A leucine near the C-terminus of the target, a GIY-YIG nuclease family protein from Bradyrhizobium elkanii, lies on a helical surface that mixes hydrophobic and acidic side chains. The binder directed at this surface is a 114-residue nanobody. All structures and binding outcomes here come from computation, and none is measured.

Target sequence: MKRCKVCEPRWCGATWLYVATARAGNYPVKVGISGSVGARMATHRKKEGRRGIYAAHRVEFNCEYLAAQAETIALNDLRNSDVNVKGDWFSCSTDRAIKAVNDAASLVAP

Starting nanobody: QVQLVESGGGLVQAGGSLRLSCAASGSISSVDIVGWYRQAPGKQRELVAAIFSSGGIFYADSVKGRFTLSRDNAKNTVYLQMNSLKPEDTAVYYCNVISRGRYWGQGTQVTVSS

Folding the sequences together gives this model.
Amino acid sequence: MKRCKVCEPRWCGATWLYVATARAGNYPVKVGISGSVGARMATHRKKEGRRGIYAAHRVEFNCEYLAAQAETIALNDLRNSDVNVKGDWFSCSTDRAIKAVNDAASLVAP
Amino acid sequence: QVQLVESGGGLVQAGGSLRLSCAASGSISSVDIVGWYRQAPGKQRELVAAIFSSGGIFYADSVKGRFTLSRDNAKNTVYLQMNSLKPEDTAVYYCNVISRGRYWGQGTQVTVSS
């Protein structure tokens, strides 16, 4: 298995930075990373007991390390200005979380 | 349309300080992202510090505690205060504004001698 030059010594593949929200409303919203967004949404639905959770937005990275950097930047952005409800769930609009994710992605890969 | 001019670079001994400025010709909105990047010869450009659209500030781990980003809204200028400089900080430093489009300055050289 070929190692990513950025992720060395770790094996690395495509990773998405996503915004999750429930079908019934905009908040709370979650920002996270996953190699499989669909499977991750199913996990969220089980853990939160909410069948409507889906990925409202995603940005693809070719490297888990870059996705993790972008996640860190996006979470830093949200934590500076928005109310954290639980873990990486925030009391903000989906649009606000999408903006944080897109800003972070722009900063990581200019 | 925003035009950006970086200044404040130069030659400094290790352990010294420099203050970089990024002056904008037009207003920088409070929702615009301002970033400082650096590029050493033969290396990829890397993010050093940024002001988010929320107003929060991010620092790369390699500069955390040594560099401080600030802005002066009256002067449409963003500053990068660089303390405890190391030879590894030697690079061309670029200011970047992200709004509807992405705008770059021409860069300012920082050289840190041992």

Numbering is sequential along each chain and follows no antibody scheme. At the start, the leucine, target L107, touches binder I33 in CDR1, A50 and F52 in CDR2, and framework L47, while its backbone hydrogen-bonds to binder Y37. CDR2 also reaches target I73, D77 and D103, and CDR3 meets target S106 and P110. All changes are in the binder. Each variant is built on and compared with the reference, the best design so far, initially the starting nanobody.

The predicted consequence of I57T+F58I is weakened binding. In the reference, these CDR2 positions differ in their involvement: I57 grazes target N76 and N80, whereas F58 rests against target I73. The variant has no reliable pose. A β-branched isoleucine may cover I73 less well than the ring, although T57 could also contribute.

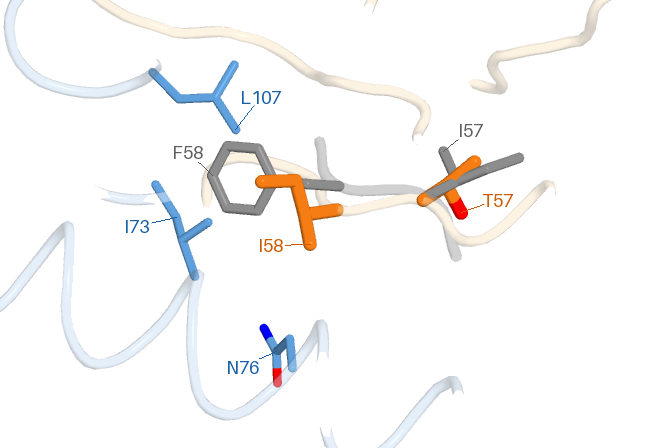
I57T+F58I near target I73, N76 and L107, with old side chains in gray, new ones in orange and target residues in blue. Dashes in these pictures mark polar contacts in a single prediction; the text counts only contacts that most of the models share.

F52Y+G56E, also in CDR2, is flagged for a possible large loss of predicted affinity. F52 lies among target I73, D77 and L107, and G56 only brushes target N80. The variant cannot be placed confidently. The added hydroxyl may crowd the site, and glutamate may be repelled by target D77.

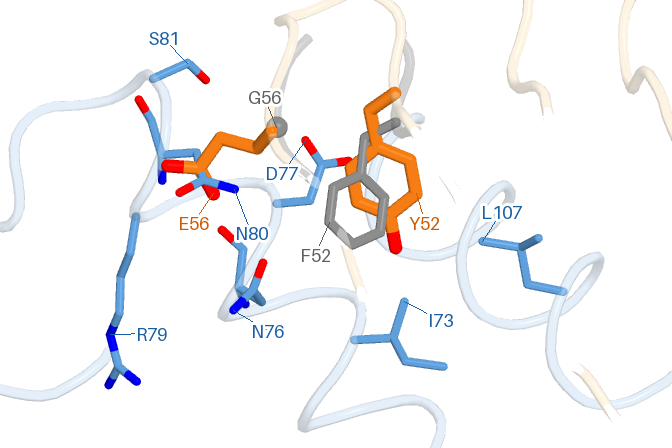
F52Y+G56E laid onto the reference pose, near target I73, D77, N80 and L107.

With I33D+R102K, predicted affinity falls sharply, and no dependable pose emerges. Aspartate replaces a hydrophobic CDR1 contact with target D103 and L107, plausibly setting one acid against another. In CDR3, lysine keeps the charge of R102 but may not reproduce its hydrogen bond to the target S106 backbone or its contact with P110.

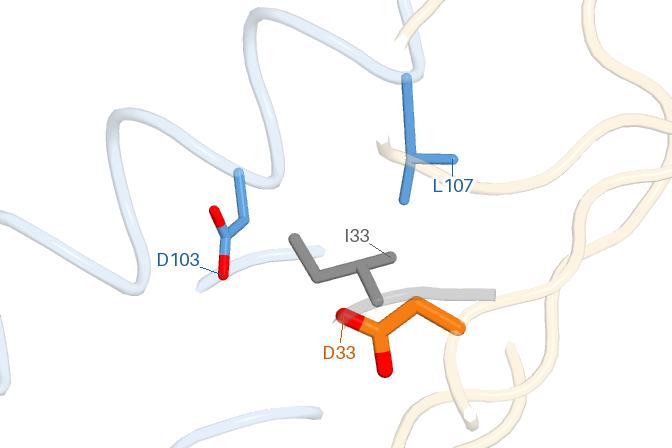
I33D beside target D103 and L107.

The modelled consequence of S53Q+R102L is much weaker binding. Both original residues form hydrogen bonds, CDR2 S53 to target D103 and R102 to the target S106 backbone. Glutamine may be too long for the first, and leucine has no side-chain donor for the second. Without a trustworthy pose, the responsible change remains unclear.

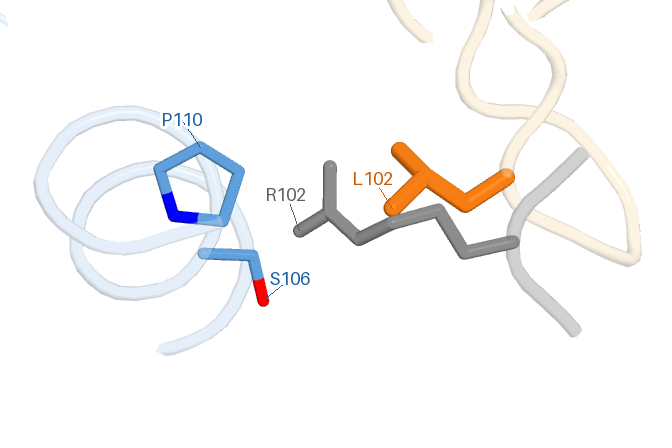
R102L beside target S106 and P110.

I33V+V34I+G56N+F58Y is flagged for a possible gain in predicted affinity and becomes the reference. V33 keeps the contacts with target D103 and L107, and position 34 in CDR1 has no stable target contact before or after. Where glycine offered little, N56 hydrogen-bonds to target D77 and S81 and lies against N80. Y58 extends from target I73 to N76. Binder F52 also reaches target D103, and binder D32 gains a salt bridge with target K99 while approaching the like-charged D103. The richer CDR2 contacts may explain the gain, but no change is isolated.

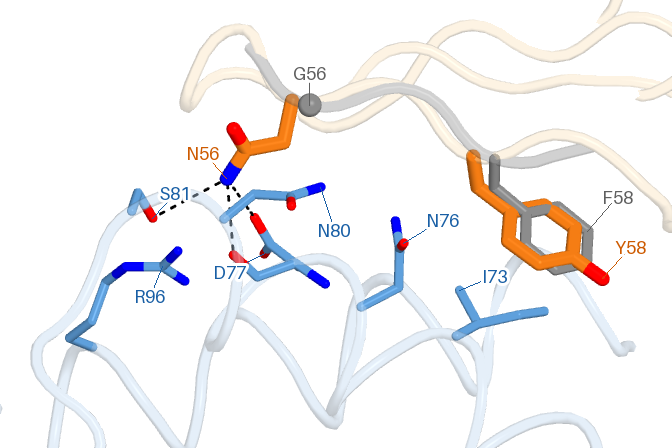
G56N+F58Y near target I73, N76, D77, N80 and S81.

With N56F+Y58M, computed affinity rises, and both changes are carried forward. F56 trades the asparagine hydrogen bonds for packing across target N76, D77 and N80, while M58 retains only target I73. Binder F52 loses target D77, and the binder I57 backbone loses a hydrogen bond to target N76. A broad ring lying over polar helix residues may compensate for these losses, although the methionine could share the credit.

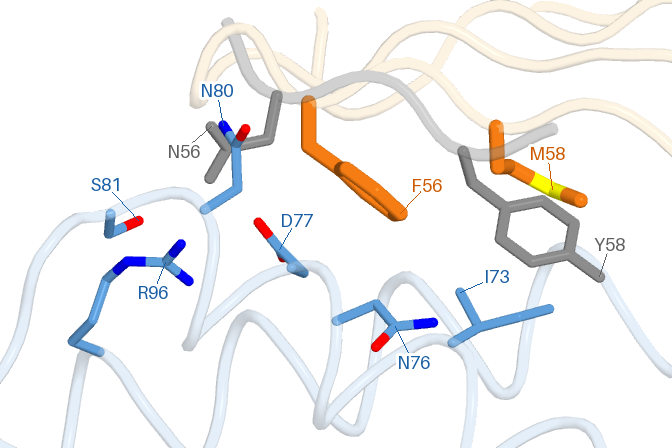
N56F+Y58M near target I73, N76, D77 and N80.

The expected consequence of S53T+I98H is greatly weakened binding. In this reference, S53 only skims target K99, and CDR3 I98 sits against target S106. The variant has no reliable pose, and these modest contacts do not explain so large an effect. Branching at 53 or a polar ring at 98 may fit poorly.

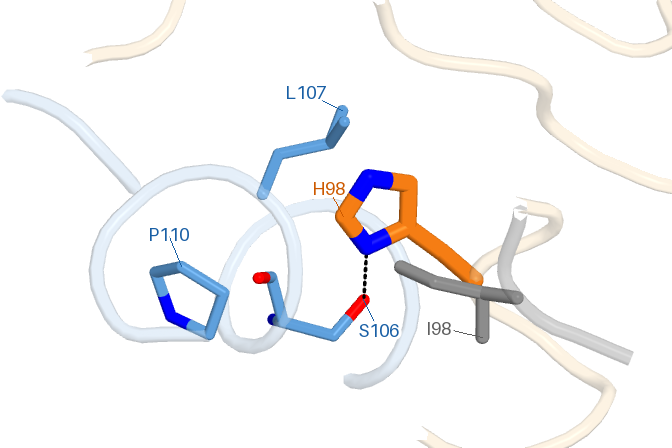
I98H near target S106, L107 and P110.

F52L+M58Y is flagged for a possible rise in modelled affinity and replaces the reference. L52 holds the phenylalanine's contacts with target I73, D103 and L107 and adds D77. Y58 covers target I73, as methionine did. Binder S53 now hydrogen-bonds to target D103 through both backbone and side chain, and binder D32 is no longer close to that acid. The smaller leucine may let CDR2 settle more closely between the helices, though its effect is not separated from that of Y58.

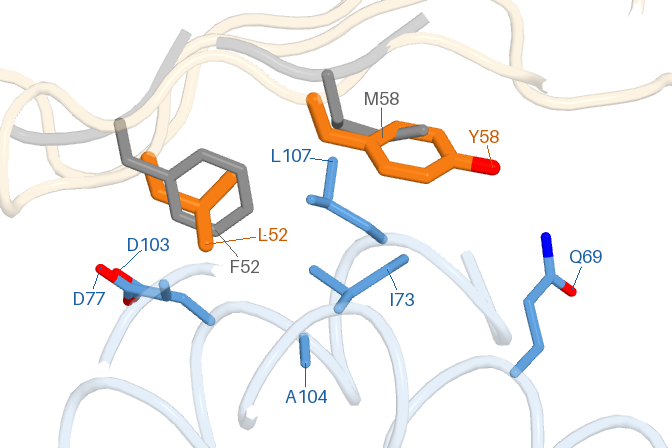
F52L+M58Y near target I73, D77, D103 and L107.

With S54Y+I98A, predicted affinity stays about where it was, and the reference is retained. In CDR2, Y54 exchanges a hydrogen bond to target D77 for packing against target R96 and K99. A98 keeps target S106 and adds L107. Binder R102 gains a bond to the target A109 backbone, but framework Y37 and W104 lose target P110. These gains and losses may cancel.

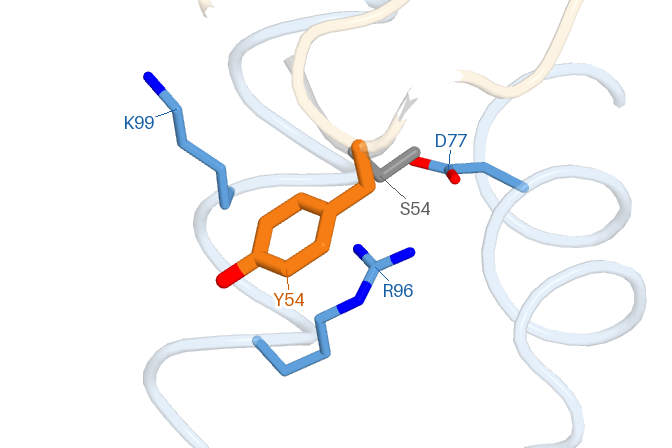
S54Y near target D77, R96 and K99.

The computed consequence of S54R+Y58T+I98H+R102L is far weaker binding. R54 gives up the bond to target D77 and lies against target R96, bringing positive charges together. T58 scarcely reaches target I73. H98 keeps target S106 and adds P110, while L102 keeps P110 but loses the S106 backbone bond. Repulsion and poor coverage of I73 are plausible causes among the combined changes.

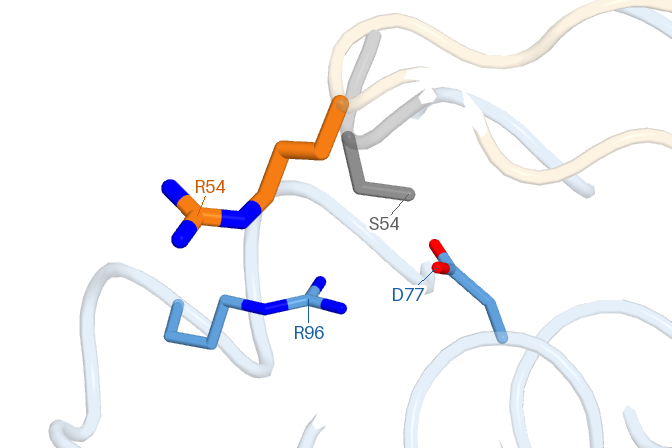
S54R near target D77 and R96.

I98K+R102T is flagged as probably neutral for predicted affinity and is not adopted. K98 keeps the contact with target S106 and extends to P110, whereas T102 has no lasting contact with either. The arginine and its hydrogen bond thus appear dispensable here, perhaps because the lysine stem covers part of the same surface.

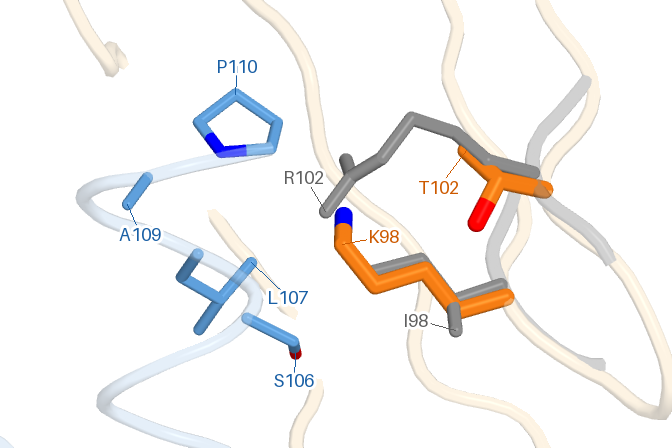
I98K+R102T near target S106, L107, A109 and P110.

With L52M+F56G, modelled affinity falls. M52 touches the same target residues as leucine, but G56 leaves target N76, D77 and N80 largely uncovered. Binder S53 loses its bonds to target D103. New hydrogen bonds from binder S54 to target D77 and N80, and from binder Y58 to target Q69, apparently do not compensate. Removal of the ring is the likelier cause.

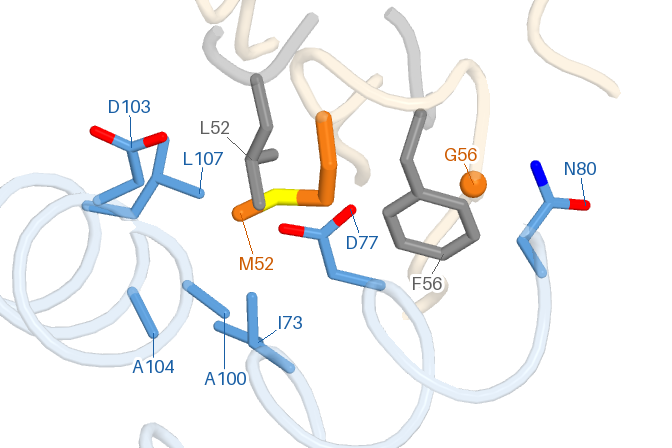
L52M+F56G near target I73, D77, N80, D103 and L107.

The predicted consequence of F56Y+Y58W is essentially preserved binding, so the reference stands. Y56 spans target N76, D77 and N80 as phenylalanine does, and W58 stays on target I73. Both positions seem to accommodate a larger aromatic side chain without profiting from it.

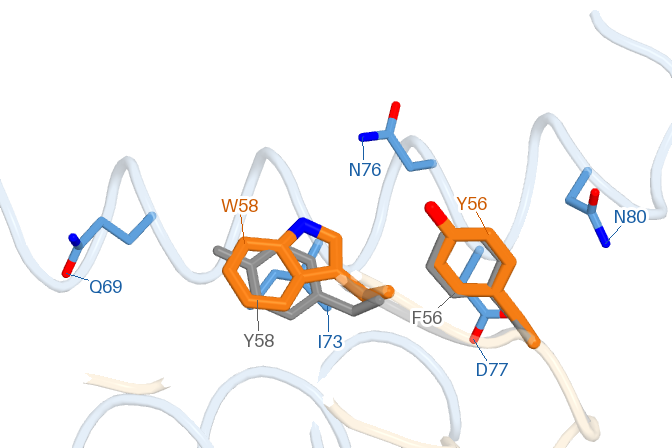
F56Y+Y58W near target I73, N76, D77 and N80.

L52Y+F56A is flagged for a possible steep drop in computed affinity, with no credible pose. Alanine is too short to replace the ring over target N76, D77 and N80, and tyrosine may overfill the space between target I73 and L107. Both variants containing Y52 fare poorly in the predictions, though each also changes position 56.

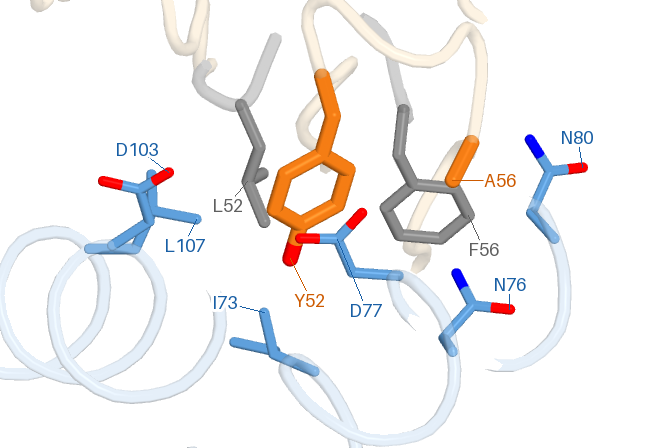
L52Y+F56A near target I73, N76, D77, N80 and L107.

With L52P+I98L, expected affinity falls. P52 keeps target D103 but loses I73, D77 and L107, and L98 withdraws to a marginal contact with target S106. Proline probably cannot bridge the two helices as leucine does, and it may also constrain the CDR2 backbone.

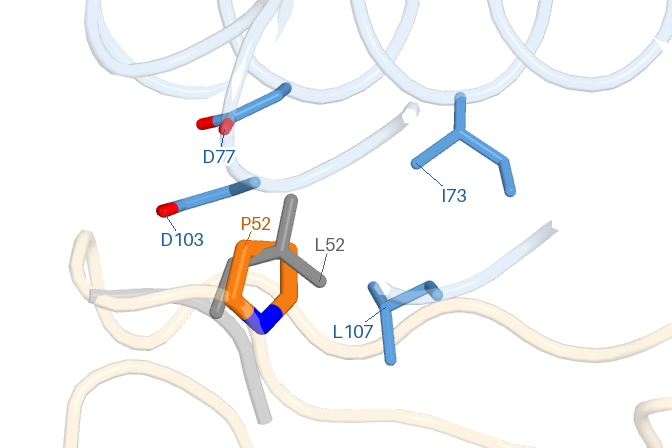
L52P near target I73, D77, D103 and L107.

The modelled consequence of F56N+R102E is roughly unchanged binding, and neither change is kept. N56 replaces ring packing with hydrogen bonds to target D77 and S81 while still touching N80. E102 loses the target S106 backbone bond but stays against P110. Position 56 appears to work through either packing or hydrogen bonding, and position 102 tolerates charge reversal in this combination.

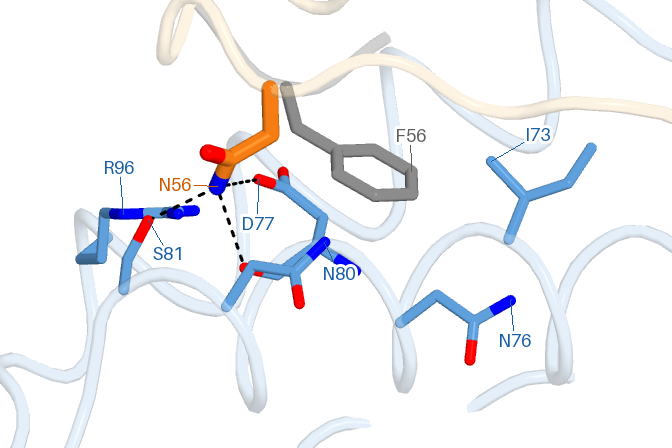
F56N near target N76, D77, N80 and S81.

V33H+A50I+S53K+F56K is flagged for a possible major loss of predicted affinity. The binder shifts on the target. H33 and I50 still touch target L107, but H33 loses D103, K53 loses the serine's bonds to D103, and K56 retains only target N76. Binder L47 leaves L107, and binder L52 leaves target D77 and D103. Added bulk around L107 may displace the nanobody, and neither lysine pairs with a nearby acid.

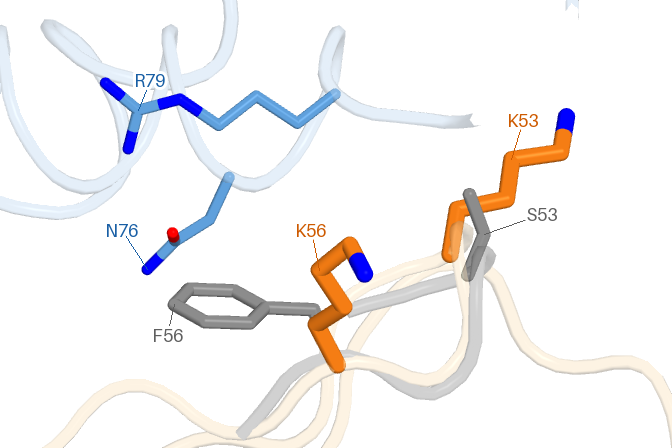
S53K+F56K with the reference binder laid onto the new pose, near target N76 and R79.

With L52I+S53R, computed affinity falls steeply. I52 keeps target I73 and D77 but loses D103 and L107. R53 replaces the serine's hydrogen bonds with a salt bridge to target D103, yet also presses against the like-charged target K99. Binder F56 loses target D77, although binder S54 and Y58 gain hydrogen bonds to target N80 and Q69. The salt bridge seems unable to offset poorer packing and nearby repulsion.

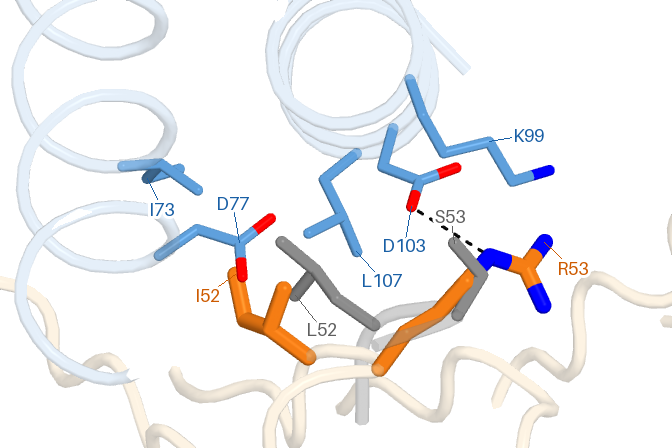
L52I+S53R near target I73, D77, K99, D103 and L107.

The best design overall is the reference established by F52L+M58Y. It differs from the start by I33V+V34I+F52L+G56F+F58Y, has a confidently modelled interface and is predicted to bind far better.

Final nanobody: QVQLVESGGGLVQAGGSLRLSCAASGSISSVDVIGWYRQAPGKQRELVAAILSSGFIYYADSVKGRFTLSRDNAKNTVYLQMNSLKPEDTAVYYCNVISRGRYWGQGTQVTVSS

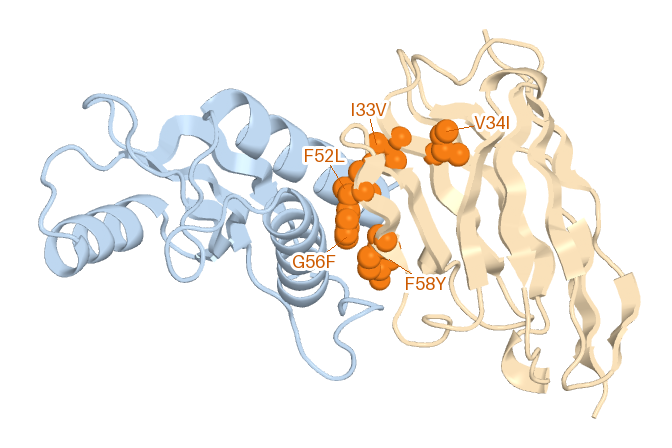
The whole final complex, with the target in pale blue, the binder in pale orange and side chains that differ from the start as orange spheres.

Against this target, the predictions favor a compact hydrophobic cluster around target L107, formed by binder V33, L47, A50 and L52, with the leucine reaching across to target I73. They favor a small hydrogen-bonding serine at binder 53, facing target D103. Binder 56 suits an aromatic ring over target N76, D77 and N80, or an asparagine that bonds to the same region. Binder 58 needs enough reach to cover target I73, which aromatic residues and methionine provide. Around this core, binder D32 pairs with target K99, S54 bonds to target D77, and framework Y37 and W104 meet target P110. Binder 54, 98 and 102 accept some substitutions without predicted benefit.

Because the changes come in combinations, the liabilities are inferred. The predictions disfavor tyrosine, proline or isoleucine at binder 52, larger residues at 53, glycine or alanine at 56, short branched residues at 58 and histidine at 98. They also argue against crowding target L107, placing acids beside target D77 or D103, and placing arginine beside target R96 or K99.